Target, a halobacterial output domain-containing protein from Halobacteriales: MYEYELDDDEPPSEGIPMVVAAVEDCSLTEMTQLGKRIDPDALNRLLEEAPDDEMRVRFRYSGYGVSVTCDEVRVDEAPADFP

Starting antibody Fv: VH: QVQLKESGPGLVQPSQTLSLTCTVSGFSLTSAAINWVRQATGRGLEWMGGVRAKGRIKYNSALKSRLTITRDTSKSQVFLKMHSLQSEDTATYYCARVPNEIIPTIIGMDAWGQGTTVTVSS VL: DIQMTQSPASLSASLGETVTIECRASEDIEGYLAWYQQKPGKSPQLLIYNANSLFTGVPSRFSGSGSGTQYSLKINSLQSEDVASYFCQHNDRYPWTFGGGTKLELK

Here is the predicted structure of the unmutated complex.
């Protein structure tokens, strides 16, 4: 399991590929674009505008389970029940 | 060596404000989160809140209305203030570290202070 | 808030036995669970993080397992220095919460 703390003004959609690239030890240019898995603008808006600040979005990306909030990105190699 | 040490008053009176200091060494506050956890005799462990490596503050909602956590990274210190103390606030107060690194992340409190006991007189 | 329920509350076992402590979360915590050991008069110490990862310096007779809402701490070949209280804790989301603890004693 890996966790990356987002900066206050860092969009979640930018943090996700960075964490996964670090986990795979590869460059960002070698990564599948996030937009092929989830709409990055919609993701950022959802997390930024969530009324309870406790929203967590889970999905698969580049063979990993990704779990993201406005505070952090978590990456797990063995996602159980991600949509 | 990674170390954390809590300091503050041992005895306080009801309705007063508690002020505690966590002094750390062996790491930078910008590379780790610091959390406050308290333990009352017979009531187990309660996470109170913390400050993340990038400075974001998180509070236990049960305590948020009377709790303030701040830090001074240049002094390697994290502060806890809690208002309106009651006898139920009698506990040992710990500060503890969660490392903030991308490499296999230890999502856990991997270093703890020795604790400071606070008694709220009845 | 996620409630963490530990069982048993207390446990007596003999040297060399294998013991298991259970921890149940009220919601799926996705393996974001830690185990702590607290010896009498001491601060808690991390044993297991991320459900099954052994913290540096912890003897290999300790192991963690589980997923979803059900987790376990296992101590093989119990030693006298294992007399302590044990706590599970989730860190899936705020607030972080602990189980009620399990006090382990020697018979």
């Amino acid at each position: 399991m890996y966790e990356y703390e987002l900066d206050d003004d860092e969009p979640p959609s930018e943090g996700i590929p960075m964490v996964v690239a670090a986990v795979e030890d590869c460059s960002l240019t070698e990564m599948t674009q996030l937009g092929k898995r989830i709409d990055p603008d919609a993701l950022n808006r959802l997390l930024e505008e969530a009324p309870d600040d406790e929203m967590r979005v889970r999905f698969r990306y580049s063979g990993y389970g990704v779990s993201v909030t406005c505070d952090e990105v978590r990456v797990d190699e063995a996602p159980a029940d991600f949509p | 060596q990674v170390q954390l040490k809590e300091s503050g008053p041992g005895l306080v009176q009801p309705s007063q404000t508690l002020s505690l200091t966590c002094t750390v060494s062996g790491f930078s506050l910008t590379s780790a989160a610091i959390n406050w956890v308290r333990q009352a005799t017979g009531r187990g462990l309660e996470w109170m809140g913390g400050v993340r490596a990038k400075g974001r503050i998180k509070y236990n909602s049960a305590l948020k209305s009377r709790l303030t956590i701040t830090r001074d990274t240049s002094k390697s210190q994290v502060f806890l203030k809690m208002h309106s103390l009651q006898s139920e606030d009698t506990a040992t107060y710990y500060c503890a570290r969660v490392p903030n690194e991308i490499i296999p992340t230890i999502i856990g409190m991997d270093a703890w202070g020795q604790g400071t006991t606070v008694t709220v007189s009845s | 808030d996620i409630q963490m329920t530990q069982s048993p509350a207390s446990l007596s076992a003999s040297l060399g036995e294998t013991v298991t402590i259970e921890c149940r979360a009220s919601e799926d915590i996705e393996g974001y669970l830690a185990w702590y050991q607290q010896k009498p008069g001491k601060s808690p110490q991390l044993l297991i993080y991320n459900a099954n990862s052994l913290f540096t310096g912890v003897p290999s007779r300790f192991s963690g397992s589980g997923s979803g809402t059900q987790y376990s701490l296992k101590i093989n070949s119990l030693q006298s220095e294992d007399v302590a209280s044990y706590f599970c804790q989730h860190n899936d989301r705020y607030p972080w919460t602990f189980g009620g603890g399990t006090k382990l004693e020697l018979k």

The site is largely acidic. It covers the target's N-terminal stretch from M1 to D8, a neighboring surface bearing R56, R58, D71, E72 and R74, and the tail around D81. Binder residues are marked HC (heavy chain) or LC (light chain) and numbered sequentially along each chain; unmarked residues are the target's. All structures and binding changes here come from a prediction model, not from measurement. Each variant is built on and compared with the reference, the best design so far.

LC N50D changes a CDR-L2 residue that rests against M1. In this binder, it is not predicted to alter binding. The aspartate keeps that contact, and its charge finds no partner.

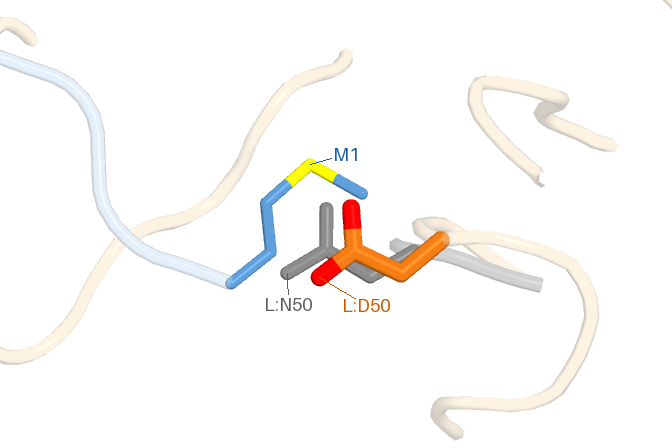
LC N50D beside M1, with the old side chain gray, the new one orange and target residues blue. Here and below, any dashes link polar atoms that lie close in one sampled model; the text follows the consensus of the predictions, so the two can differ.

HC I102Y in CDR-H3 comes with LC E30F in CDR-L1; the isoleucine touches Y4 and the glutamate R58. Predicted binding after the pair is greatly improved, and this becomes the reference. HC Y102 only grazes Y4 and M18, while LC F30 lies against R58, D81 and F82. The ring's wider coverage is a plausible contributor, but this variant cannot divide the credit.

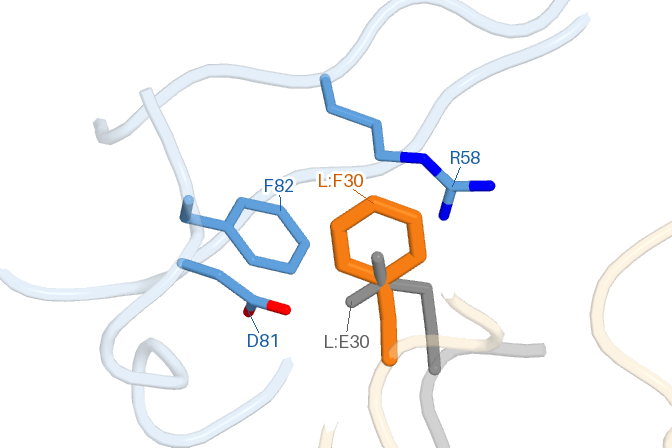
LC E30F with R58, D81 and F82.

LC F30W enlarges the ring touching R58, D81 and F82. Applied to the reference, it is computed to be binding-neutral and is not kept. Tryptophan reaches the same residues, so the extra bulk seems to buy nothing.

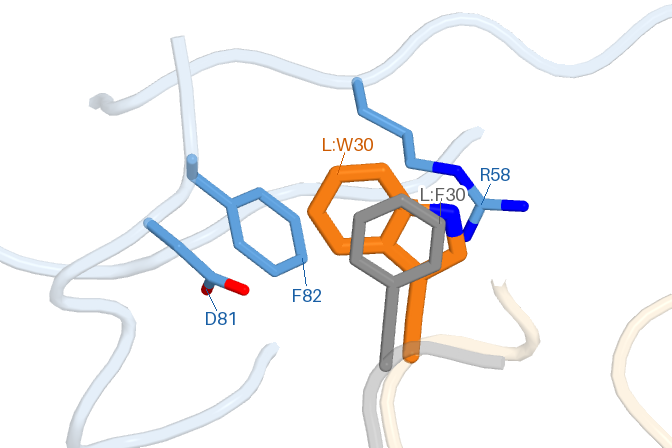
LC F30W with R58, D81 and F82.

HC K58R is paired with HC I106N. The CDR-H2 lysine forms a salt bridge with D71; the CDR-H3 isoleucine contacts M1, Y2, E3 and R74 and has a backbone hydrogen bond with M1. With both substitutions, the binder is predicted to bind far less readily. The arginine keeps the bridge and adds contact with D52 and D53. The asparagine touches M1 and hydrogen-bonds to E3, but loses Y2, R74 and the backbone bond. Losing that hydrophobic side chain is the likelier cause, though neither change is tested alone.

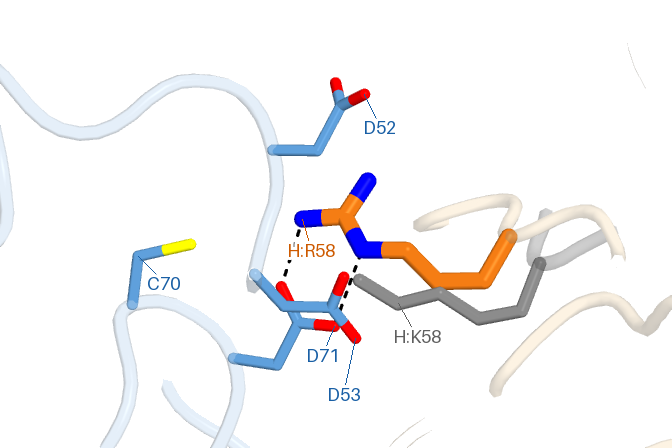
HC K58R with D52, D53, C70 and D71.

LC Y32E replaces a CDR-L1 tyrosine lying against M1 and R74. This variant is expected to bind less tightly than the reference. Glutamate gains a salt bridge with R74 but gives up M1, suggesting that the ring's packing is worth more than an added charge pair.

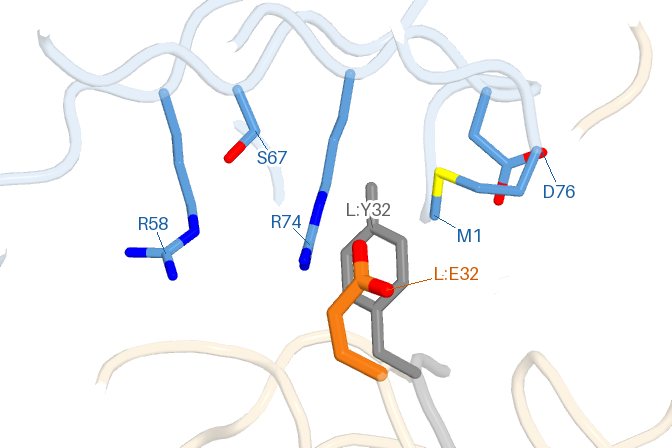
LC Y32E with M1, R58, R74 and D76.

HC R56N and HC N100F come together. The CDR-H2 arginine forms salt bridges with E5, D8 and D71 and bonds to the L6 backbone, while the CDR-H3 asparagine hydrogen-bonds to E5. In the model, the pair appears to impair binding. HC N56 manages a hydrogen bond to E5 and contact with D71, and HC F100 leans on E3 instead of bonding to E5. Removing a positive charge from this acidic cluster probably hurts, but the two effects are not separated.

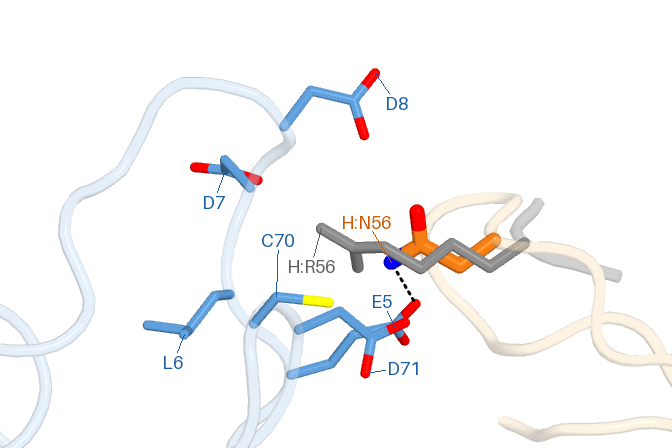
HC R56N with E5, L6, D7, D8 and D71.

LC G31S adds a side chain where CDR-L1 just brushes M1. In this binder, predicted binding stays about the same. Serine makes no lasting target contact, so the position seems peripheral.

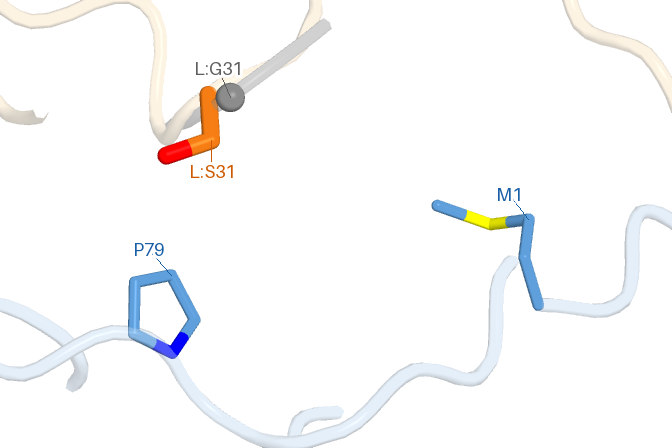
LC G31S near M1 and P79.

HC P104T changes a CDR-H3 proline whose backbone hydrogen-bonds with that of E3. Computed binding after the substitution improves, and it joins the reference. Threonine makes the same bond, so the contacts do not explain the gain. Releasing proline's backbone constraint may let the loop sit better along the target strand.

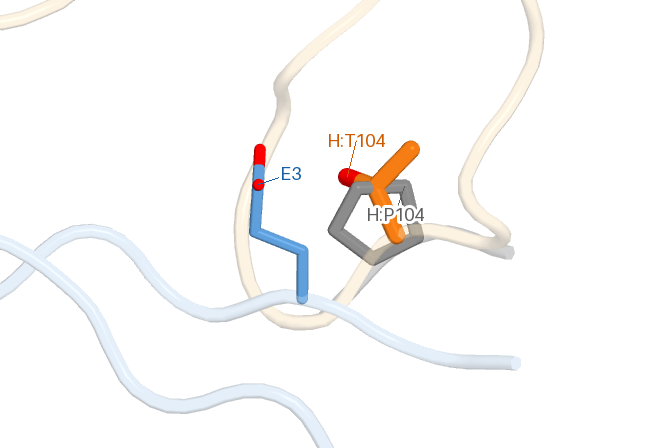
HC P104T beside E3.

HC I106L swaps in an isomer of the residue touching M1, Y2, E3 and R74. Applied to the reference, it is predicted to be neutral and is left out. Leucine loses Y2 but keeps the other contacts and the M1 backbone bond, which fits a need for hydrophobic bulk more than an exact shape.

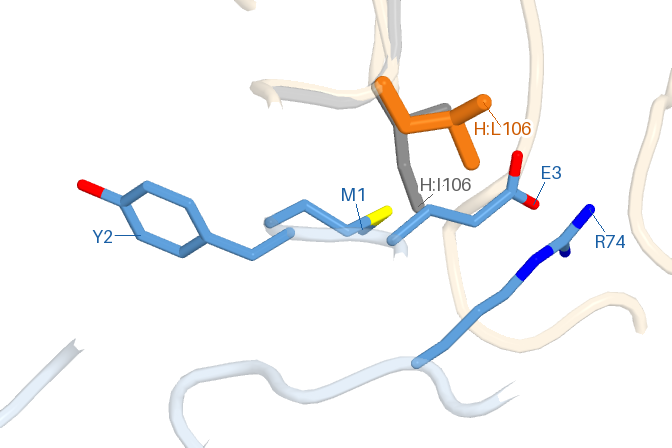
HC I106L with M1, Y2, E3 and R74.

LC D92Y replaces a CDR-L3 aspartate that forms a salt bridge with R58 and uses its backbone to bond to R56 and R74. The modelled binder now binds about as before. Tyrosine keeps the backbone bonds and trades the bridge for packing against R56. Either the trade is even or the backbone does most of the work.

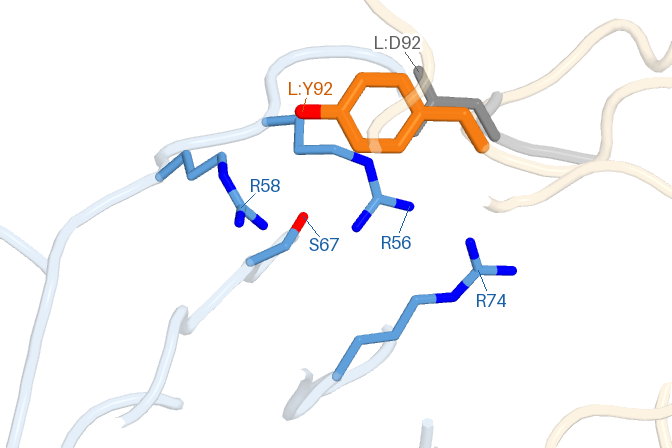
LC D92Y with R56, R58 and R74.

HC K54D reverses the charge of a CDR-H2 lysine that pairs with D7 and makes backbone hydrogen bonds with E5. This variant is expected to bind far less tightly than the reference. Aspartate loses those bonds and sits near the like charges of E5 and D8, while the bridges from HC R52 to E3 and HC R56 to E5 also disappear. Repulsion probably unsettles the loop's wider network.

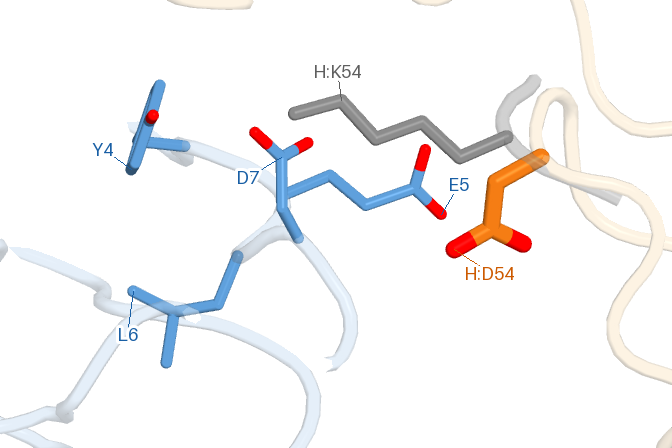
HC K54D with Y4, E5, L6 and D7.

HC R56Y is combined with HC I103F. The arginine pairs with E5, D8 and D71, and the CDR-H3 isoleucine touches Y2, Y4 and V19. Together they appear to weaken predicted binding. Tyrosine hydrogen-bonds to D8 and the backbones of L6 and D8, but cannot form salt bridges. Phenylalanine keeps Y2 and V19 and trades Y4 for A22 and V23. The lost charge is a likely cause, though the pair leaves that open.

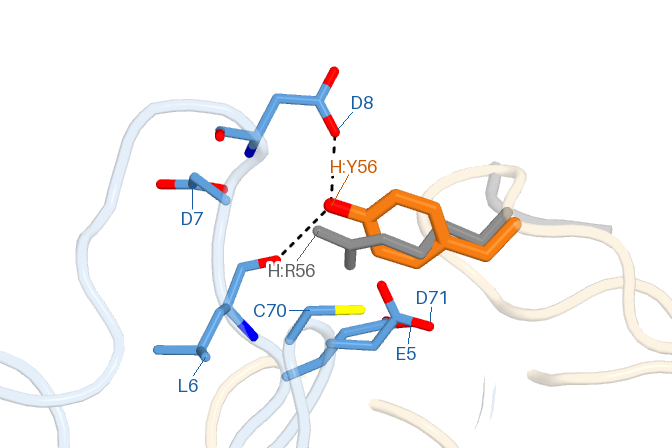
HC R56Y, made alongside HC I103F, with E5, L6, D8 and D71.

HC R56Y alone changes the same bridging arginine with HC I103 intact. In this binder, it reduces predicted binding. Tyrosine still touches E5, D8 and D71 and makes hydrogen bonds, so neutral contacts apparently cannot replace the charge. This substitution could account for the preceding loss and fits the result with asparagine.

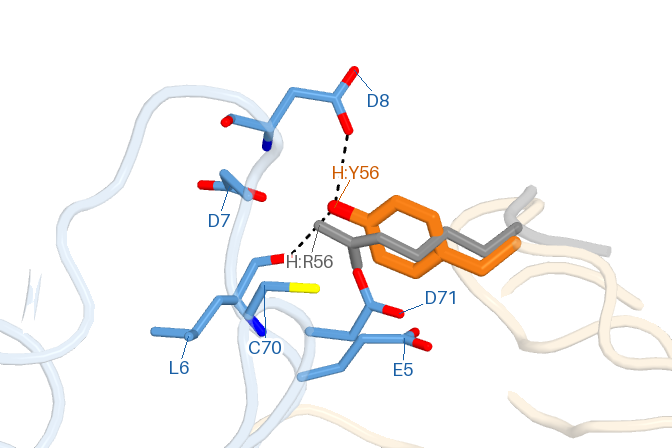
HC R56Y alone, with E5, L6, D8 and D71.

LC F30E restores the starting glutamate where the ring, in the current reference, touches R58 and D81. Modelled binding after the reversion is reduced. Glutamate contacts only R58 and brings negative charge toward an acidic tail. This supports a real share for LC F30 in the earlier paired gain, without establishing what HC Y102 adds.

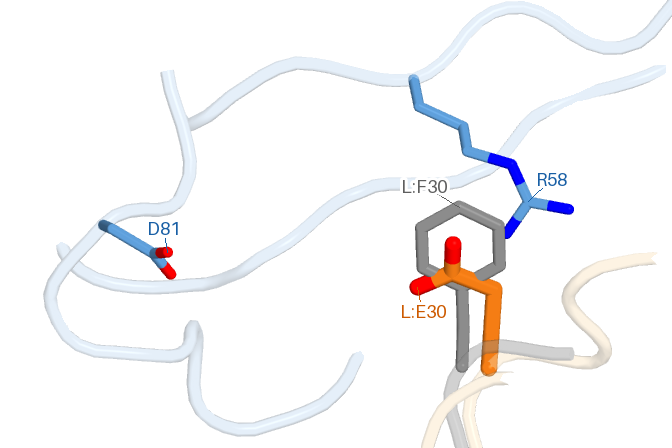
LC F30E with R58 and D81.

LC D28H replaces a CDR-L1 aspartate sitting close to the like-charged D81. Applied to the reference, it is predicted to favor binding and is carried forward. Histidine rests against D81 and hydrogen-bonds to it, probably turning a repulsion into an attraction.

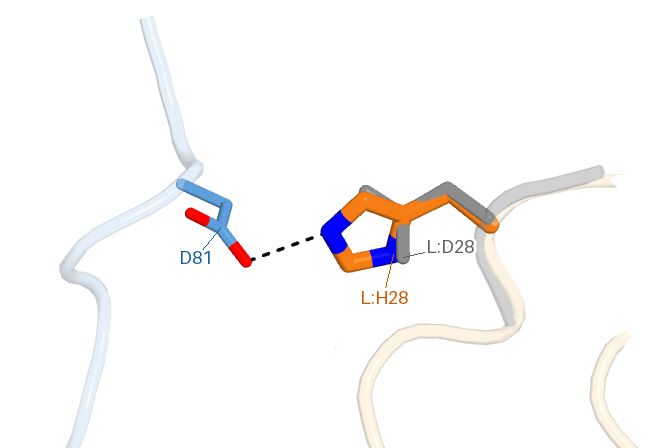
LC D28H beside D81.

HC T105Q comes with LC R93Q. The CDR-H3 threonine touches Y2, and the CDR-L3 arginine lies near the positive R58. With both, the binder is computed to bind much as before, and the reference stands. HC Q105 keeps Y2, while LC Q93 only skims R56 and R58. Removing this like-charge pairing brings no evident gain, although opposing effects could cancel.

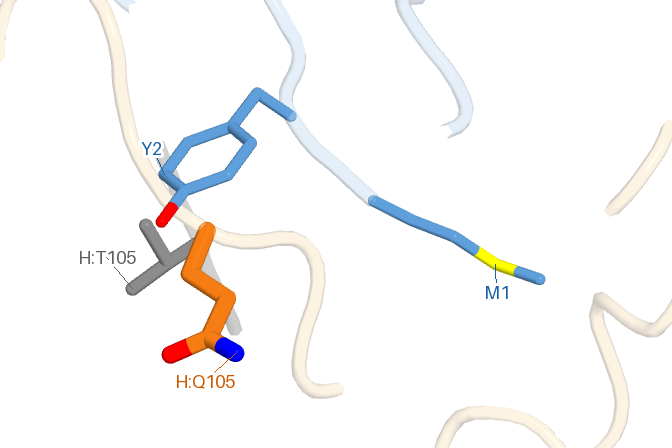
HC T105Q with M1 and Y2.

The best design carries HC I102Y, HC P104T, LC D28H and LC E30F. It is predicted to bind far better than the start, with a confidently modelled interface in which HC Y102 now sits against Y4 and M18.

Its sequence: VH: QVQLKESGPGLVQPSQTLSLTCTVSGFSLTSAAINWVRQATGRGLEWMGGVRAKGRIKYNSALKSRLTITRDTSKSQVFLKMHSLQSEDTATYYCARVPNEYITTIIGMDAWGQGTTVTVSS VL: DIQMTQSPASLSASLGETVTIECRASEHIFGYLAWYQQKPGKSPQLLIYNANSLFTGVPSRFSGSGSGTQYSLKINSLQSEDVASYFCQHNDRYPWTFGGGTKLELK

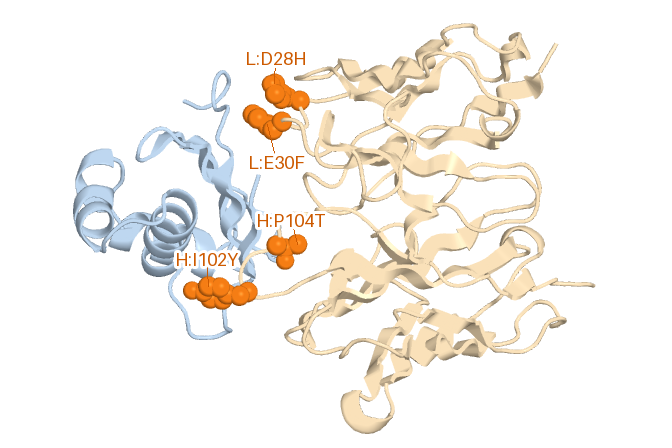
The final complex, with the target pale blue, the binder pale orange and side chains that differ from the start as orange spheres.

The predictions favor a positively charged CDR-H2 facing the target's acidic residues. HC K54 and HC R56 have the most direct support, while HC R52 and HC K58 add salt bridges but are not tested alone. Along the target's N-terminal strand, they favor threonine over proline at HC 104 and probably a hydrophobic isoleucine or leucine at HC 106. The individual value of HC Y102 remains unresolved.

On the light chain, they favor phenylalanine or tryptophan at LC 30 against R58 and the tail, tyrosine at LC 32 against M1 and R74, and histidine at LC 28 to bond with D81. LC 31, LC 50 and LC 92 tolerate the substitutions tried. The predictions argue against acidic side chains at HC 54, LC 28 and LC 30, against neutralizing HC R56, and against trading the LC Y32 ring for a salt bridge.